The starting design is a helical minibinder of 77 residues that sits against strands and loops of a PAS domain-containing protein from Pelagibacterium.

Target: MVTISAVSDTLHPQHDQTDGSESYRNRFPDITVGFNWQRFETEQWPVERQVVVDRGQILSFHTFFRYSLGRINGHFLHWLNMRLMTVGEVLKKLDRVPKTDQDSIRYFASLYDAANEPVELSIPTFALPHGGQYLMDFNHRVCGLALSGVEFRLDVHSIKGPLSAEVLKDATHCKP

Starting design: MEEIREAIKGMNDEQVDDFLEFLFNAGEVLYQILKKGNSEGIKYLMRLVVETFLIVAEEHSDWFEEEDYEFLEKNKN

The two are predicted to dock like this:
Amino acid sequence: MVTISAVSDTLHPQHDQTDGSESYRNRFPDITVGFNWQRFETEQWPVERQVVVDRGQILSFHTFFRYSLGRINGHFLHWLNMRLMTVGEVLKKLDRVPKTDQDSIRYFASLYDAANEPVELSIPTFALPHGGQYLMDFNHRVCGLALSGVEFRLDVHSIKGPLSAEVLKDATHCKP
Amino acid sequence: MEEIREAIKGMNDEQVDDFLEFLFNAGEVLYQILKKGNSEGIKYLMRLVVETFLIVAEEHSDWFEEEDYEFLEKNKN
């Protein structure tokens, strides 16, 4: 008889994966990107968890900030080749990020610095075709975390599903 | 175009941002019209938007990346 430990149960992801879409929505109820919850919940896409502690890795996460022709953020424009920016790109151009978003990013960076302890967050992502990650929420917080330079432990919940405009409109034009 | 270039050259950061937003939206409107029907007048206006973007990119080059110039050059006709 195998005594199931916490490690064995955590390696039982098929059980949680089967129910993961409703558990995912309960964990991340504030996902505001145009995400097709209905298809995710109906088609039961797998969710993989990964702990990320490396600043270089979070700098490569894609955000909902868009760049085209000198501007950051804005609605999707069909005549332009718009590109989703990574966390690293956002930080390099932080002074040109819209003021409310810039203030939010700086607020979280200051908050994390003031805590004077490692930051732990659980965050939702969608896996991109070339191995990248798209932040479905926590954009300002992850950018703020990266700006602060504090130690962190991100519990990344990555949806592994088909990427299309019906599922995630903006992310379908993501560049690596 | 010399008077337009001088006006653009003199813009501060807030003015550049506002002007780029205007050009973005103008281009989108013209694009949507062109999708529904071909018009030489609308094509001409779109070309002017692209040429104006090029002037902004030349006079405020710190706002732009190399890929932006490639896009604009391909579309200036």
């Amino acid at each position: 008889m195998v005594t199931i430990s916490a490690v064995s149960d955590t390696l039982h992801p098929q059980h949680d994966q089967t129910d993961g879409s409703e558990s995912y929505r309960n964990r991340f109820p504030d996902i505001t990107v145009g995400f097709n919850w209905q298809r995710f919940e109906t088609e039961q896409w797998p969710v993989e968890r990964q702990v990320v502690v490396d600043r270089g890795q979070i700098l490569s996460f894609h955000t909902f900030f868009r760049y085209s022709l000198g501007r950051i953020n804005g609605h999707f424009l069909h005549w332009l080749n718009m590109r989703l920016m990574t966390v690293g790109e956002v930080l390099k151009k932080l002074d040109r990020v819209p003021k409310t978003d810039q203030d939010s990013i700086r607020y979280f960076a200051s908050l994390y610095d003031a805590a004077n302890e490692p930051v732990e967050l659980s965050i939702p992502t969608f896996a991109l075709p070339h191995g990248g990650q798209y932040l479905m929420d926590f954009n300002h917080r992850v950018c703020g975390l990266a700006l602060s330079g504090v130690e962190f432990r991100l519990d990344v919940h990555s949806i592994k599903g088909p990427l299309s405009a019906e599922v995630l409109k903006d992310a379908t034009h993501c560049k690596p | 175009m010399e008077e337009i270039r001088e006006a653009i050259k003199g813009m501060n950061d807030e003015q550049v941002d506002d002007f780029l937003e205007f050009l973005f939206n103008a281009g989108e409107v013209l694009y949507q019209i062109l999708k529904k029907g071909n018009s030489e007048g609308i094509k001409y206006l779109m070309r002017l938007v692209v040429e104006t973007f090029l002037i902004v990119a030349e006079e405020h080059s710190d706002w732009f990346e190399e890929e932006d110039y490639e896009f604009l050059e391909k579309n200036k006709n």

Binder helix 2 runs from the target's Arg71 to its His78 and Trp79, with helix 3 also reaching Trp79. The following loop and helix 4 cover the target's Tyr67 and Leu69 and form salt bridges with its Arg83 and Lys93. All structures and binding outcomes here are computed, and none has been measured. Each round makes swaps in the working design, the best binder so far, and is compared with it.

One would expect the E28Y variant to bind about as tightly as the starting design. Glu28 hydrogen-bonds to the target's His78 side chain and His78–Trp79 backbone, whereas tyrosine only rests against Trp79. Ring packing may offset the lost bonds. Glu28 stays.

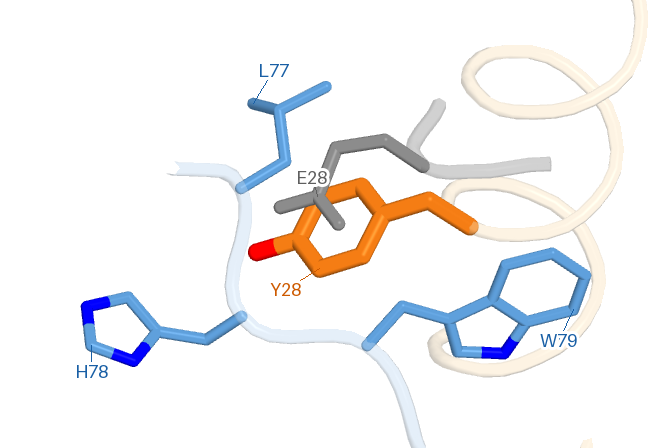
E28Y beside the target's Leu77, His78 and Trp79, with the old side chain gray, the new one orange and target residues blue. Each close-up shows one of several predicted models, with close polar atoms joined by dashes; only those that persist from model to model count as bonds in the text.

Introduced together, N25E and V49S produce a predicted gain in binding. Asn25 has no steady partner, but glutamate reaches the target's His75 with a hydrogen bond. In helix 3, Val49 only grazes the target's Trp79 and serine makes no lasting contact. The new bond is a plausible cause, though neither swap is tested alone. Both enter the working design.

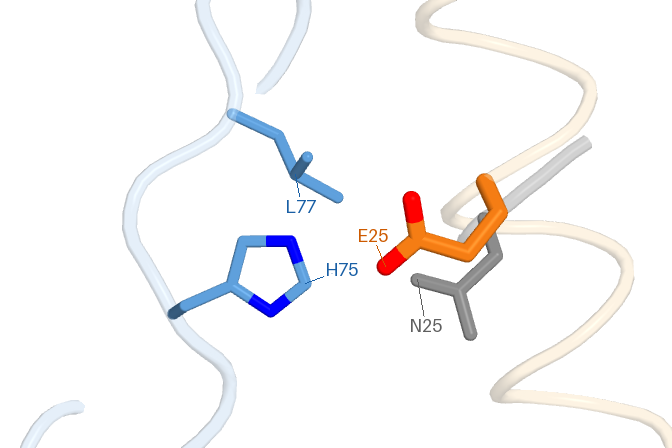
N25E with the target's His75 and Leu77.

Following E28P, the target is expected to be bound far worse, and no reliable pose emerges. Proline cannot reproduce glutamate's reach to the target's His78 and Trp79, and probably distorts helix 2 as well. The swap is dropped.

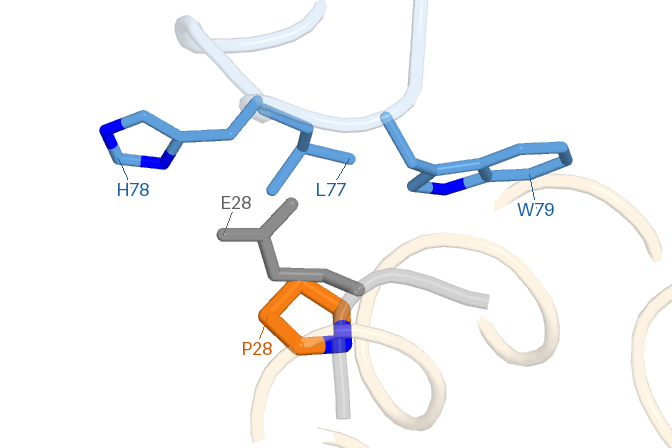
E28P overlaid on the earlier pose, near the target's Leu77, His78 and Trp79.

L23I strengthens predicted binding. Leu23 in helix 2 only brushes the target's Trp79, while isoleucine settles against it. The binder's Leu45 also gains contact with that ring, although its Phe71 loses it. A differently branched side chain seems to improve the nonpolar fit, and Ile23 is carried forward.

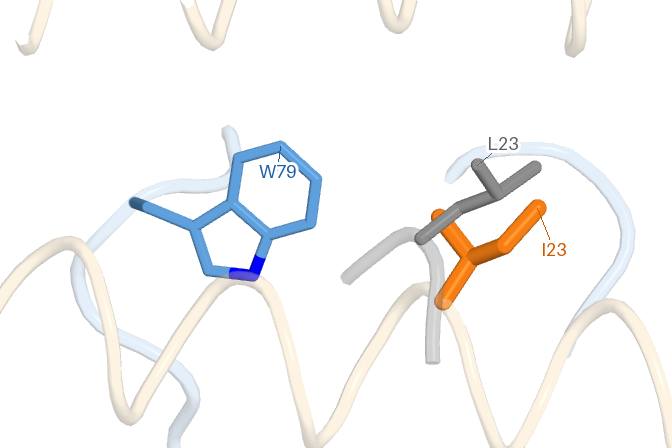
L23I next to the target's Trp79.

Computed affinity after F64R is greatly reduced. The loop's Phe64 lies over the target's Leu69 and Gly70; arginine keeps only Leu69, and the binder shifts, its Leu20 and Glu21 no longer packing against the target's Arg71. A flat ring probably suits this patch better than a flexible, charged chain. Phe64 is retained.

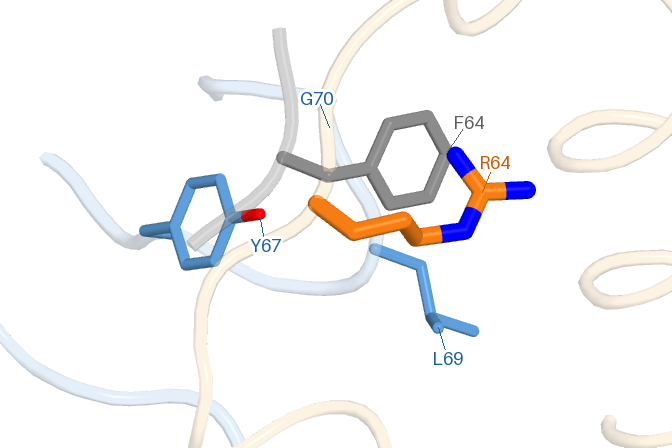
F64R with the target's Tyr67, Leu69 and Gly70.

As for D62M, the variant is predicted to bind much more loosely. Asp62, in the same loop, hardly meets the target's Lys93, and methionine hardly meets its Leu69, so direct contacts explain little. Farther off, the binder's Asp17 loses its salt bridge to the target's Arg96. Aspartate may help shape the loop, and it stays.

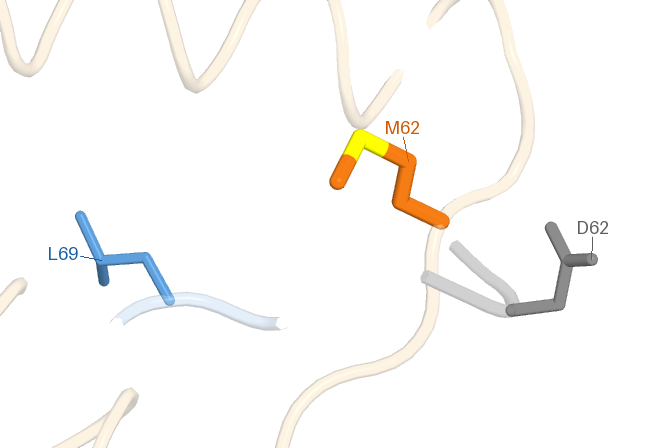
D62M near the target's Leu69, with the old binder overlaid on the new pose.

One would expect Y31N to bind far more weakly than the working design. Tyr31 in helix 2 lies against the target's His78 and Trp79, and asparagine holds neither. The binder's Ile23 also loses Trp79, suggesting that the large ring steadies neighboring packing. The swap is discarded.

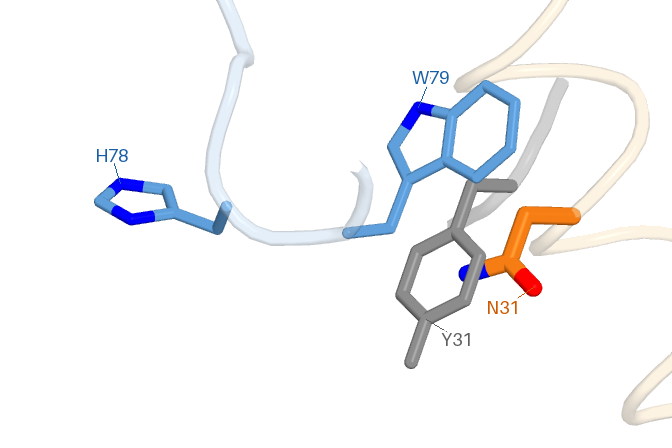
Y31N beside the target's His78 and Trp79.

Introduced into the working design, D62L produces a large predicted loss in binding. Leucine makes no steady target contact, and the same distant contacts disappear as with methionine. The cause is unclear, but both results fit a loop that prefers a small polar residue here. Asp62 remains.

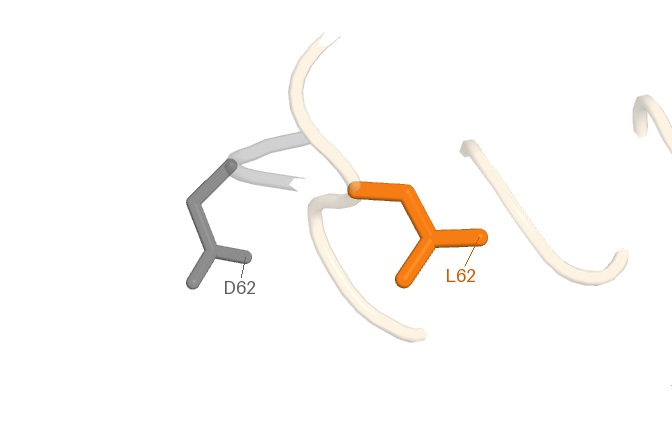
D62L with the old binder overlaid on the new pose and no target residue near enough to draw.

Following L20R and D68N, the target is expected to be bound far worse, with no dependable pose. Arginine replaces a helix 2 leucine that leans on the target's Arg71, potentially bringing like charges together. Asparagine neutralizes a helix 4 aspartate that hydrogen-bonds to the target's Tyr67 and Leu69 backbone. Either could be responsible, and neither is kept.

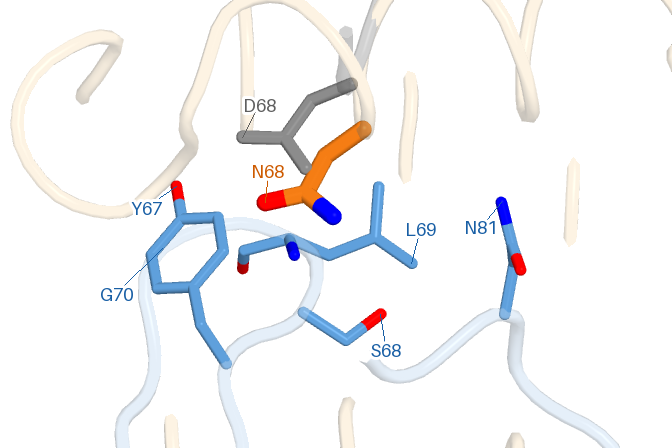
D68N overlaid on the earlier pose, near the target's Tyr67, Ser68, Leu69, Gly70 and Asn81.

E67M sharply weakens predicted binding and leaves the pose uncertain. Glu67 in helix 4 forms a salt bridge with the target's Arg83. Methionine has comparable length but is nonpolar, which may suit these polar surroundings poorly. The working design is unchanged.

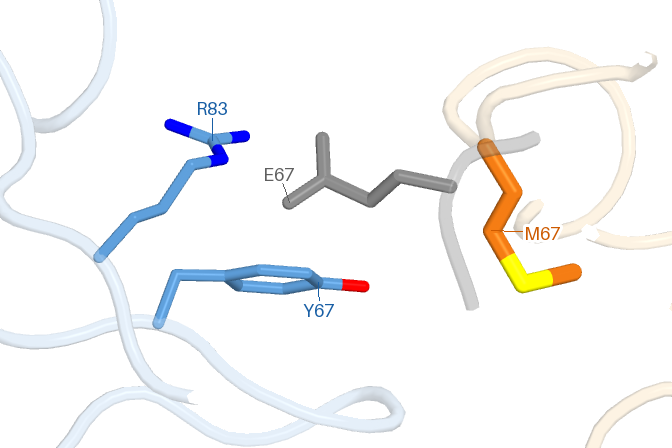
E67M overlaid on the earlier pose, near the target's Tyr67 and Arg83.

Modelled affinity after M46W with W63Y is much lower. Tryptophan still meets the target's Trp79, as Met46 does, and tyrosine preserves Trp63's contacts with the target's Tyr67 and Arg96. These contacts do not explain the drop, though the binder's Glu28 loses its bond to the target's Trp79 backbone. Crowding from position 46 is one possibility, but the effects cannot be separated. Both swaps are dropped.

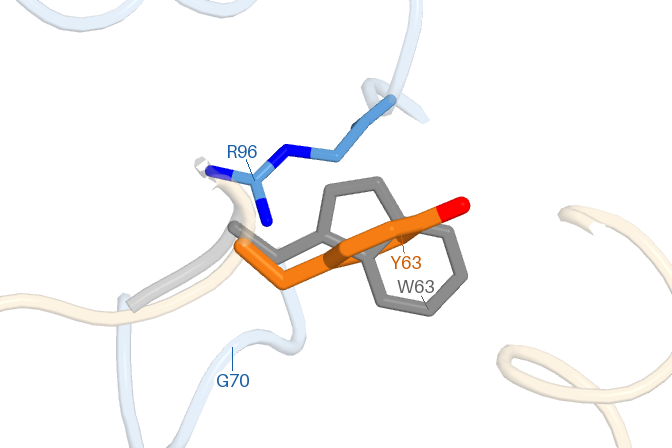
W63Y with the target's Gly70 and Arg96.

With D17E and F24L, the binder is predicted to hold the target far more loosely. Of Asp17's salt bridges, glutamate keeps the one to the target's Arg71 but loses the one to Arg96. Leucine gives up Phe24's contacts with the target's Ser68, Leu69, Asn73 and Leu77. Either loss could unsettle helix 2, and the pair is set aside.

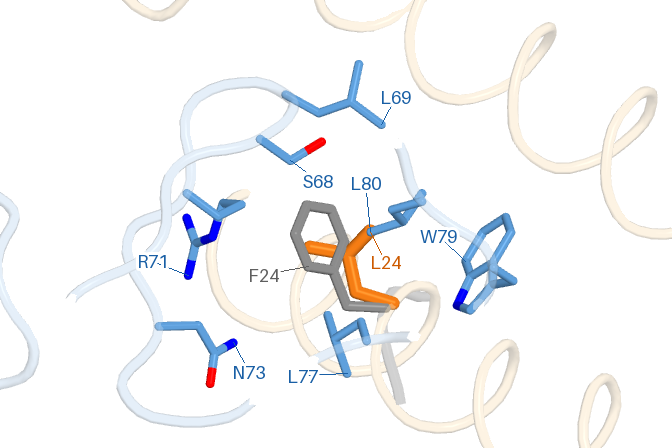
F24L among the target's Ser68, Leu69, Arg71, Asn73, Leu77, Trp79 and Leu80.

One would expect the F64N and D68S variant to bind far more weakly, and it has no convincing pose. Asparagine removes the ring covering the target's Leu69 and Gly70, while serine is shorter than the aspartate that bonds to its Tyr67 and Leu69. The result echoes F64R but cannot be assigned to one swap. Neither is adopted.

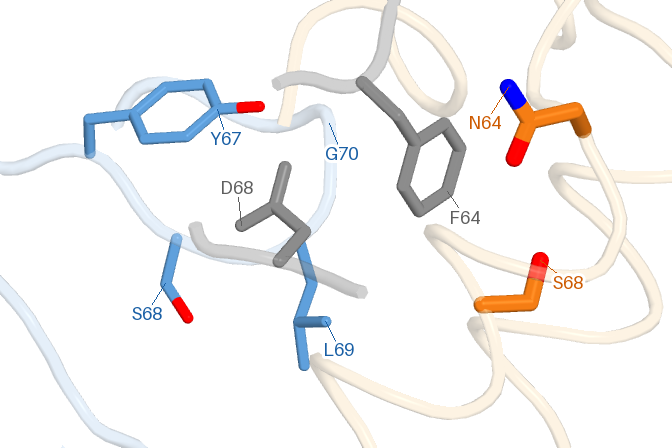
F64N and D68S overlaid on the earlier pose, near the target's Tyr67, Ser68, Leu69 and Gly70.

Introduced into the working design, E28N produces a steep loss in computed binding. Asparagine touches only the target's Leu77, losing glutamate's hydrogen bonds and its packing with His78 and Trp79. Since tyrosine is tolerated, reaching Trp79 seems to matter more than simply being polar. Glu28 is kept.

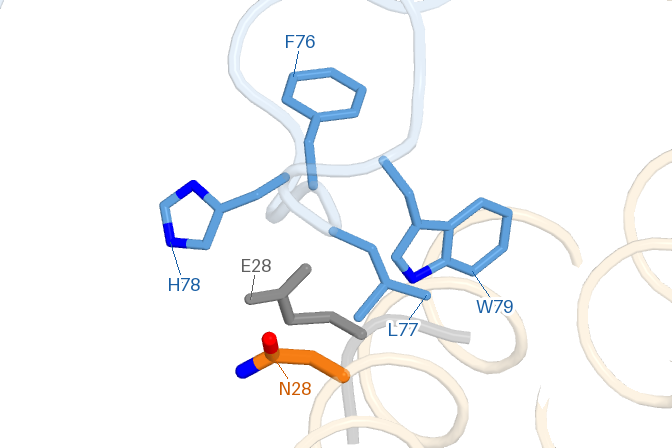
E28N with the target's Phe76, Leu77, His78 and Trp79.

Following E67R, the target is expected to be bound about as well as before. Arginine brings a like charge near the target's Arg83 but hydrogen-bonds to its Asn81, while the binder's Glu65 takes over the Arg83 salt bridge. This apparent compensation suggests that position 67 needs polarity more than negative charge. Glu67 stays.

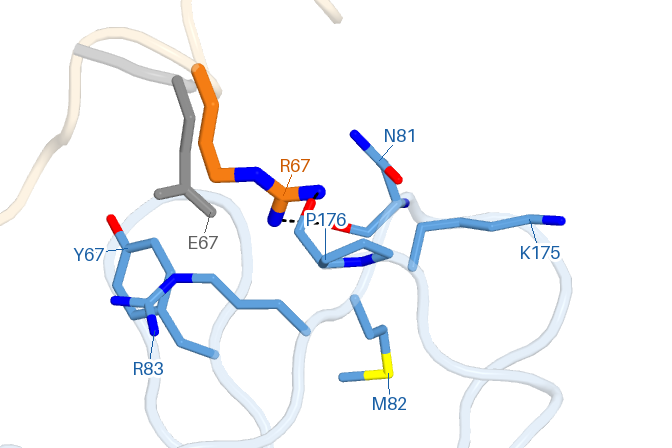
E67R near the target's Tyr67, Asn81, Arg83 and Lys175.

Y31T greatly weakens predicted binding. Threonine still touches the target's Trp79 but loses His78, and the binder's Ile23 again loses Trp79. Like asparagine, it is probably too small to stand in for the ring, so Tyr31 remains.

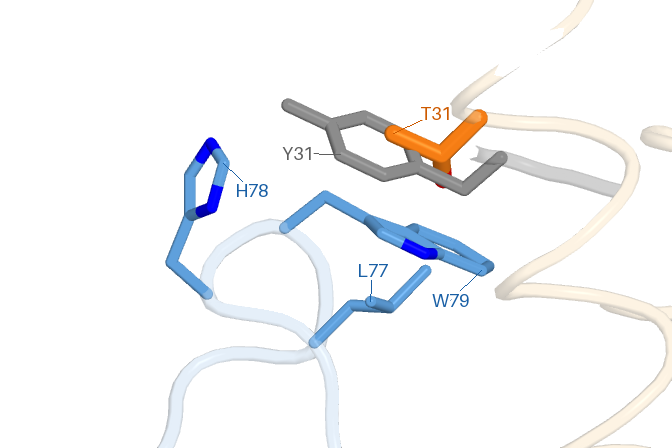
Y31T beside the target's Leu77, His78 and Trp79.

Predicted affinity after F24H is improved. Histidine keeps phenylalanine's packing against the target's Leu69, Arg71, Leu77 and Leu80 and the backbone bond to Trp79. It loses the target's Asn73 but adds a hydrogen bond to its Ser68 backbone. The site appears to reward a flat ring that also offers a polar nitrogen, and His24 joins the working design.

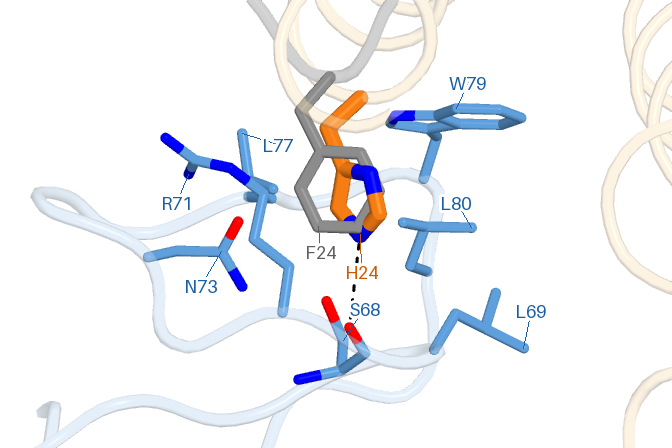
F24H among the target's Ser68, Leu69, Arg71, Asn73, Leu77, Trp79 and Leu80.

As for F71W, the variant is modelled to bind more loosely. Tryptophan in helix 4 meets the same target residues as phenylalanine: Leu69, Leu80 and Asn81. Its bulk may nudge the interface, since the binder's Ile23 loses the target's Trp79 and its Asp62 loses a backbone bond to Lys93. Phe71 is retained.

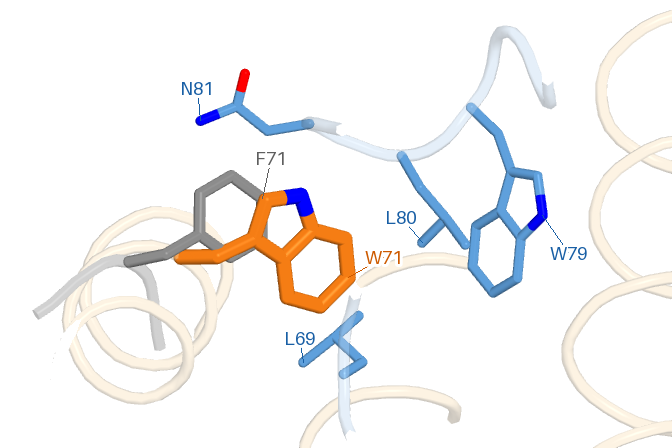
F71W with the target's Leu69, Trp79, Leu80 and Asn81.

The best design overall carries L23I, F24H, N25E and V49S. It has a confidently modelled interface and is predicted to bind far better than the starting design.

Final design: MEEIREAIKGMNDEQVDDFLEFIHEAGEVLYQILKKGNSEGIKYLMRLSVETFLIVAEEHSDWFEEEDYEFLEKNKN

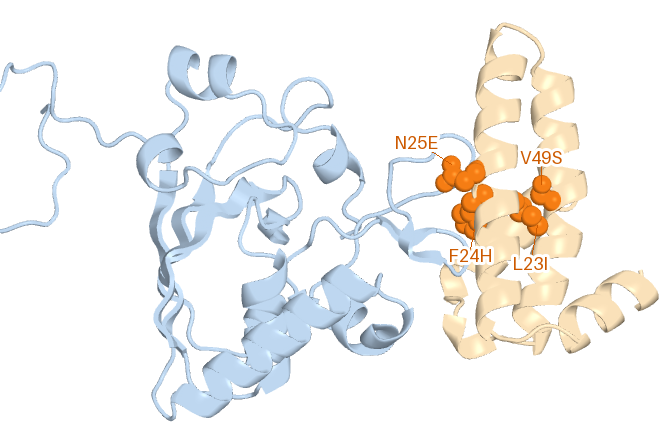
The final complex, with the target pale blue, the binder pale orange and side chains that differ from the start as orange spheres.

Against this target, the predictions favor close nonpolar packing around its Trp79 and Leu69, edged with hydrogen bonds. On the binder, that means isoleucine at 23, histidine at 24, a far-reaching residue such as glutamate or tyrosine at 28, a large ring at 31, and phenylalanine at 64 and 71. The loop does best with aspartate at 62, and position 67 accepts a long polar side chain of either charge. Glu25 with Ser49 is favored as a pair, while the case for keeping Asp17, Leu20, Met46, Trp63 and Asp68 rests only on paired swaps. The predictions argue against proline or a short side chain at 28, small residues at 31, nonpolar ones at 62 or 67, arginine at 64 and extra bulk at 71.